Tuning a minibinder along a strand of a FAS1-like dehydratase domain

A tryptophan marks this site, near one end of a target strand whose backbone is available for pairing. The target is a bacterial FAS1-like dehydratase domain-containing protein, and the binder was a 65-residue minibinder. Every structure and binding outcome here was computed, and none was measured.

Target sequence: MSEAASSLITEELRAWIGRTTPLRPLEMITTSDIRRYVDATGDANPLWLEDEFARSVGYPRRFLPPILVGWIPFSIKDQNKDPETADLRRLLPLPGNYTNVRNAGSETEWLKPVYLGERLATQSCIVDIVAREGKTGLGIYVTQEEQVLNSNDEIVLRRRHTMAIFPETKLSET

Starting binder: MLRITLIRRPVGGLLTWRLIVEYDDPEESDPNIEWELVETTREFVRDPDNPGDWTVTETFTFRRR

That tryptophan is W110. In the starting model, the binder's second strand ran antiparallel to it, with W17, L19 and V21 making backbone hydrogen bonds to target W110, T108 and S106. In the following binder loop, P26 rested on target A104, Y141 and A164. Each mutant was built on, and compared with, the best design so far, which I call the template.

Carrying V11A, the binder was predicted to be no different from the template. This position on its first strand made no steady target contact as valine or alanine, so trimming it removed nothing from the interface.

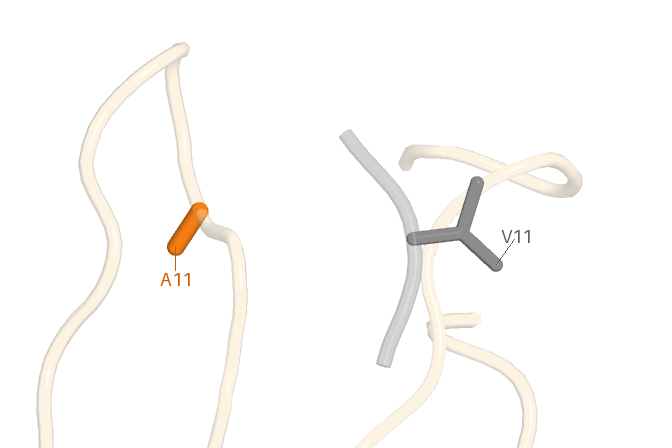
V11A, with the old binder laid onto the new pose and no target residue near enough to draw; in close-ups the old side chain is gray, the new one orange and target residues blue. These views use one predicted model apiece and draw its polar contacts as dashes; the text counts only contacts that most of the models share.

When D25E was applied, predicted binding rose sharply. The aspartate in the binder's loop had only grazed target K135, whereas glutamate packed against it. The extra methylene presumably let an acidic group reach this positively charged part of the target. Nearby, binder Y23 gained contact with target A104 and G105, and P26 with target R102. These changes apparently outweighed binder R18 losing its salt bridge to E109, and binder E27 losing its K135 packing and T136 hydrogen bond. This mutant became the template.

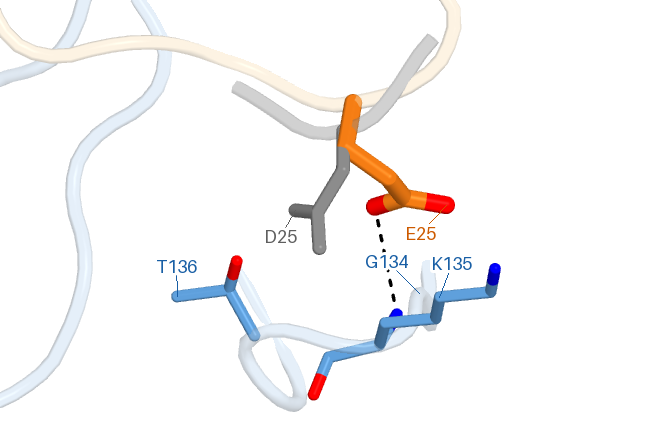
D25E beside target G134, K135 and T136.

L15Y+E25Q+S29G was predicted to reduce affinity relative to the new template. Tyrosine, like leucine, only brushed target Y59. Glutamine still packed on target K135, though without a negative charge, and G29 gained a backbone hydrogen bond to target N103. Meanwhile binder P26 lost contact with target R102, A104 and A164. I suspect the loop sat less well, but the three mutations could not be separated.

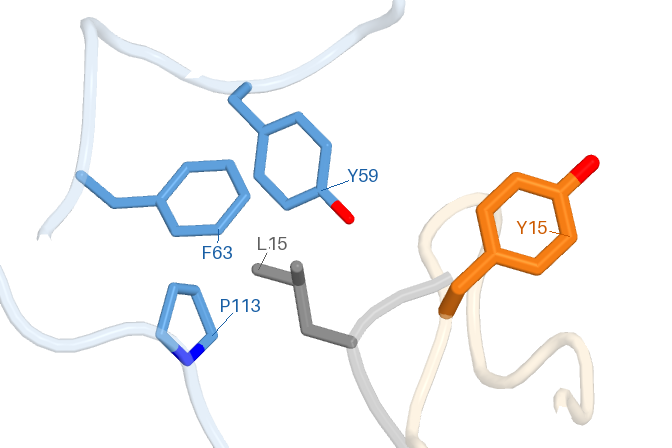
L15Y with target Y59, F63 and P113.

Computationally, R18K+E22Y+E27I bound comparably to the template. Lysine reproduced arginine's packing on target E107 and E109 and its salt bridge to E107, as one long cation might for another. Position 22 had no steady contact either way, and position 27 kept the backbone hydrogen bond it now made to target N103. Binder Y23 lost contact with target A104, and the template stayed as it was.

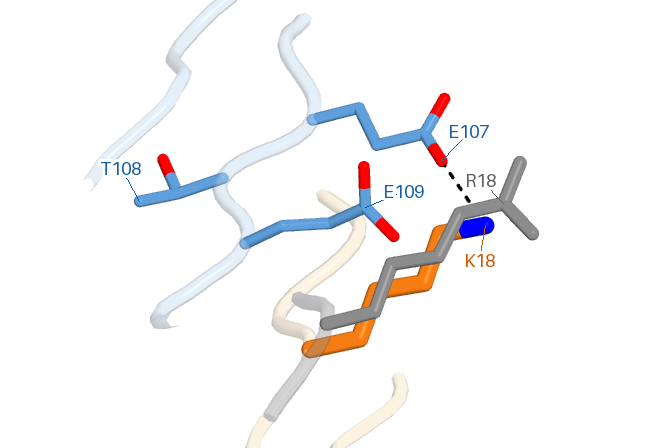
R18K across from target E107, T108 and E109.

Carrying L19N+E25D+E27Q, the binder was predicted to be far weaker, and it could not be placed on the target with confidence. In the template, L19 had paired with target T108 and packed on W110, E25 had lain against K135, and E27 had bonded to the N103 backbone. Asparagine is a poor substitute for leucine against an indole ring, and E25D undid the earlier gain. Either could have contributed, but without a reliable model that remained a guess.

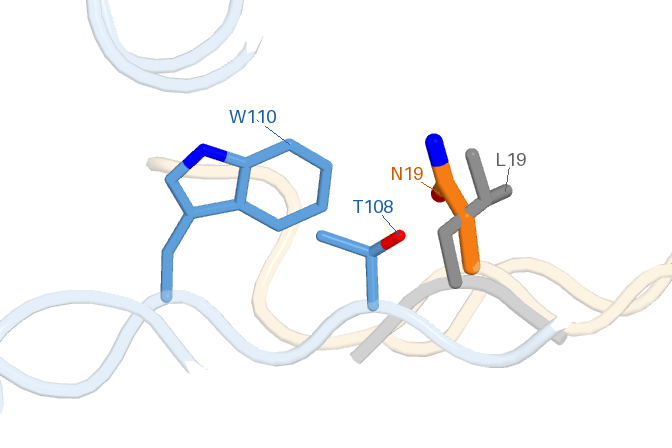
L19N with target T108 and W110.

With L14Q+L15I+E28D applied, computed binding fell steeply. Binder L14 had packed on target Y59, while glutamine only skimmed Y59 and L111, and position 15 remained marginal as isoleucine. In the loop, E28 had formed a salt bridge with target R102, but the shorter aspartate made no steady contact. Binder P26 also lost target A104, and E27 exchanged its N103 backbone bond for contacts with T136. Binder R18 regained its bridge to E109. The disturbed loop was a plausible cause, though no mutation was isolated.

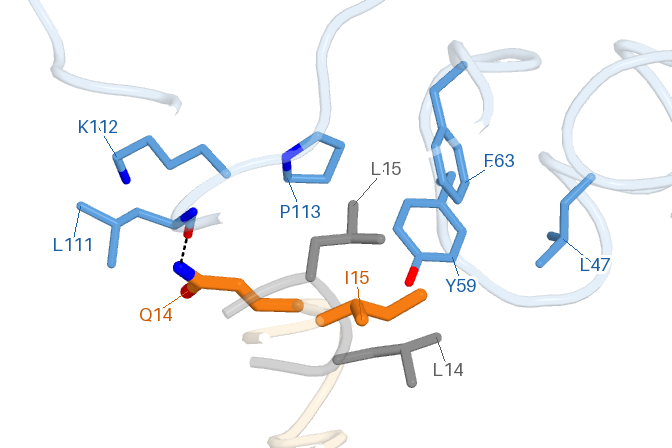
L14Q and L15I among target L47, Y59, F63, L111, K112 and P113.

E27I alone was predicted to preserve affinity. Both residues hydrogen-bonded to target N103 through the main chain, which probably explains why exchanging an acid for a branched hydrocarbon mattered so little.

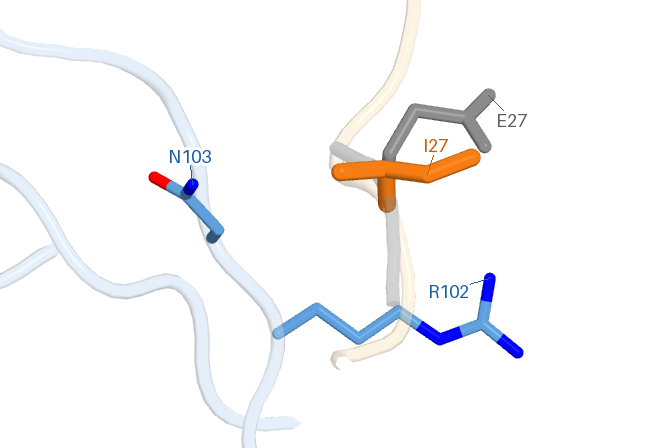
E27I next to target R102 and N103.

In the calculations, L14P bound about as well as the template. Proline kept only a glancing contact with target Y59, while binder G13 gained a backbone hydrogen bond to it. Binder R18 gave up packing on target E107 and gained a salt bridge to E109. Leucine's packing on Y59 therefore seemed replaceable, which weakened the case against L14Q in the earlier triple mutant.

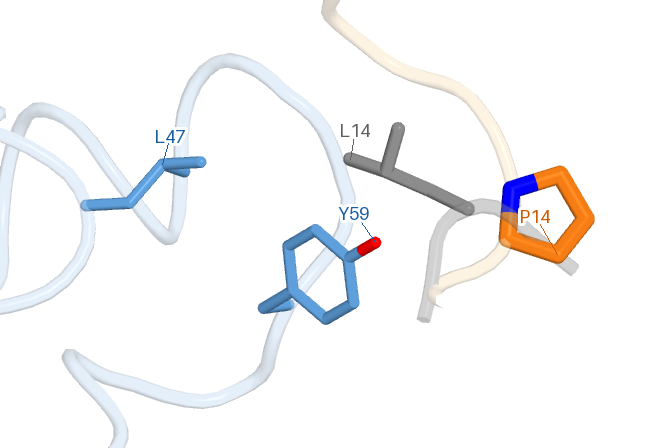
L14P near target L47 and Y59.

Carrying W17F+I20Y+V21Y, the binder was expected to be much weaker than the template, and no trustworthy complex emerged. W17 had packed on target P66 and W110 while pairing with the W110 backbone, I20 had packed on E107, and V21 had paired with S106. A smaller ring at 17 and two bulky tyrosines may have spoiled the fit between the strands, but I could not say which mattered.

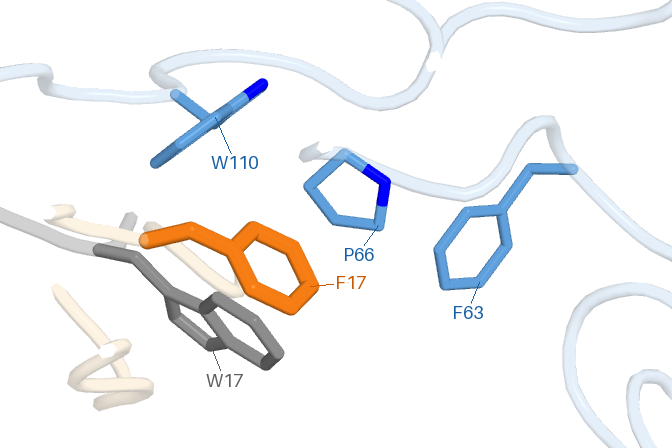
W17F with target F63, P66 and W110.

When P26V was introduced, predicted binding dropped heavily. Proline had packed on target R102, A104, Y141, A164 and F166, and valine kept all but R102. Binder Y23 lost target N103 and A104, and E27 lost its backbone bond to N103. New contacts from binder T16, E27 and S29, to target L111, T136 and N103 respectively, did not compensate. Since valine is also small and nonpolar, I inferred that proline's ring contributed shape and backbone restraint as well as hydrophobic surface.

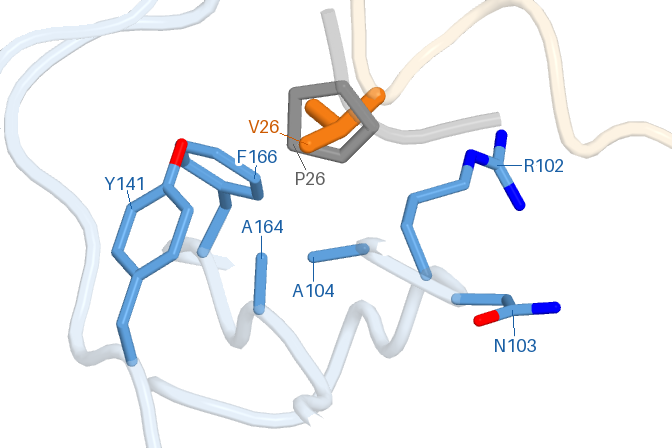
P26V against target R102, N103, A104, Y141, A164 and F166.

P10K+R18K+E27I, compared with the template, was predicted to enhance affinity. Position 10, on the binder's first strand, made no steady target contact before or after. K18 and I27 kept their predecessors' contacts, and binder Y23 lost target A104, so the contacts did not explain the gain. R18K and E27I had been neutral alongside E22Y, which hints at P10K, but it was never tested alone. All three mutations were carried into the new template.

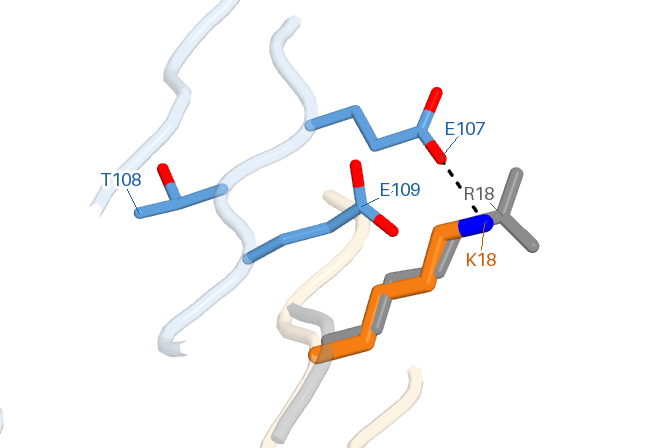
R18K facing target E107, T108 and E109.

Computationally, E25L bound less favorably than this template. Glutamate had both packed on target K135 and hydrogen-bonded to its backbone, and leucine kept only the packing. Taken with the aspartate result, this suggested that the position needed both reach and a polar tip.

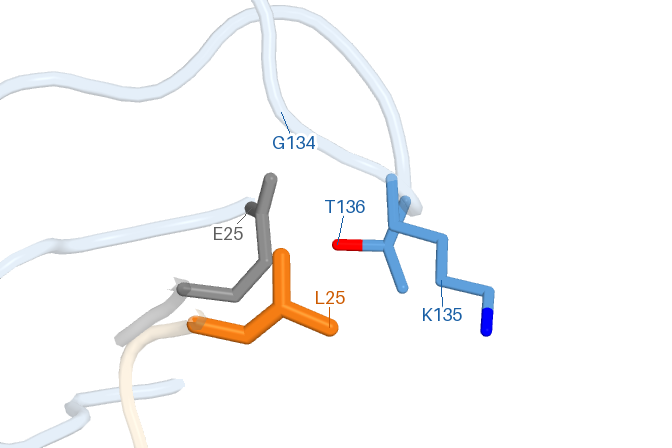
E25L beside target G134, K135 and T136.

Carrying L19I+V21I+I27K, the binder was predicted to be weaker than the template. The backbone bonds to target T108, S106 and N103 all survived, and I19 still packed on target W110. The contacts offered no explanation. Altered branching along the strand, or a lysine placed near target R102, were only possibilities.

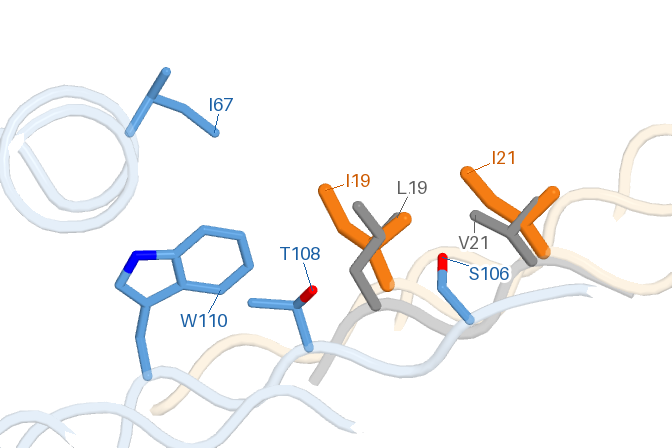
L19I and V21I with target I67, S106, T108 and W110.

Once L14D+L15F+K18F was applied, modelled binding went down. Aspartate lost leucine's faint contacts with target Y59, L111 and P113. F15 packed on Y59, in place of the backbone hydrogen bond L15 had made to it. F18 kept contact with target E109 but lost both the packing and the salt bridge with E107. An uncharged ring is a poor partner for two glutamates, although the other mutations may have shared the cost.

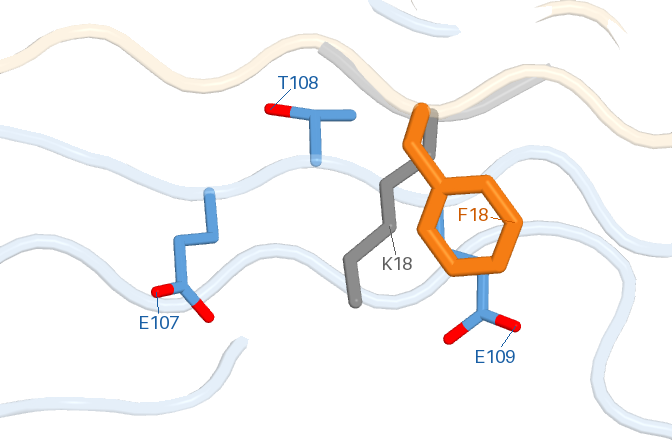
K18F opposite target E107, T108 and E109.

I27Q was predicted to leave affinity at the template's level. Glutamine made the same backbone hydrogen bond to target N103 as isoleucine, again suggesting that the side chain had little to do.

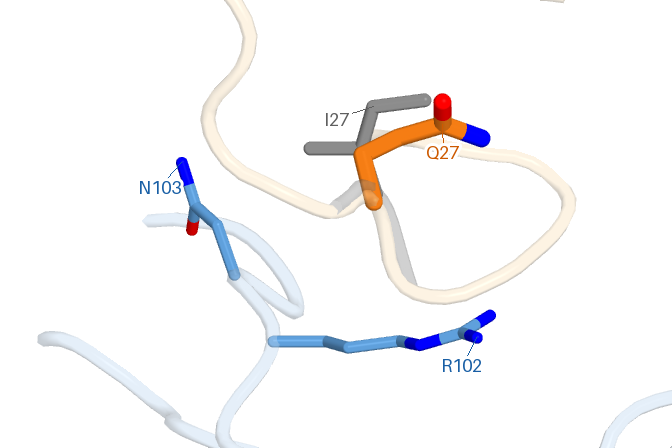
I27Q near target R102 and N103.

By computation, I27E also bound comparably to the template, with the bond to target N103 intact. Because this restored the original glutamate, it indicated that E27I was not needed for the gain from P10K+R18K+E27I.

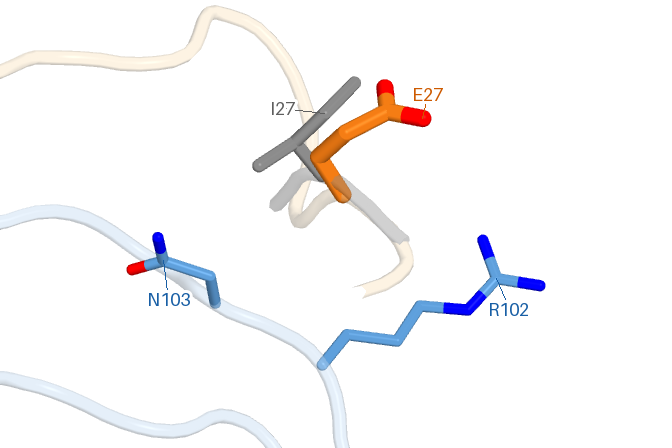
I27E near target R102 and N103.

Carrying P26V on this template, the binder was predicted to be far weaker. Valine again lost target R102 while keeping A104, Y141, A164 and F166. Binder E25 traded its hydrogen bond to the backbone of target K135 for a salt bridge with that residue. A large penalty in two backgrounds supported a specific role for proline.

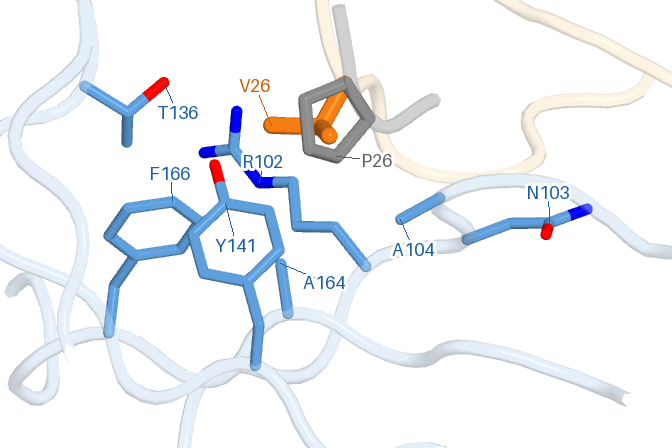
P26V with target R102, N103, A104, T136, Y141, A164 and F166.

The best design overall was the start with P10K+R18K+D25E+E27I. Its interface was modelled with confidence, and it was predicted to bind far better than the starting binder.

Final binder: MLRITLIRRKVGGLLTWKLIVEYDEPIESDPNIEWELVETTREFVRDPDNPGDWTVTETFTFRRR

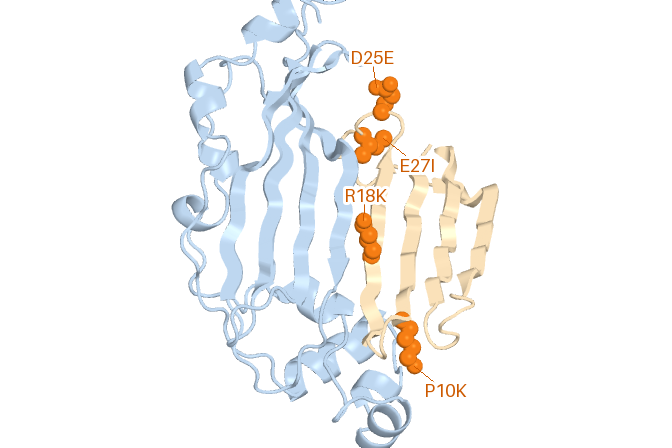
The final complex, with the target pale blue, the binder pale orange and side chains that differ from the start as orange spheres.

For this target, the predictions favored a paired strand followed by a closely fitted loop. Along the strand, binder positions 17, 19 and 21 bonded to the backbone of target W110, T108 and S106, with tryptophan at 17 and leucine at 19 packing on W110, and valine at 21. Position 18 suited lysine or arginine, facing target E107 and E109. In the loop, the clearest preferences were glutamate at 25, reaching target K135, and proline at 26, against R102, A104, Y141, A164 and F166. Binder Y23 on target N103 and G105, and E28 bridging to R102, completed that end. Position 27 worked through its backbone and accepted glutamate, isoleucine or glutamine.

The predictions argued most directly against valine at 26 and against a shorter or nonpolar side chain at 25. On the less certain evidence of combined mutations, they also disfavored a polar residue at 19, a smaller ring at 17, bulky rings at 20 and 21, loss of the positive charge at 18, and a shorter acid at 28.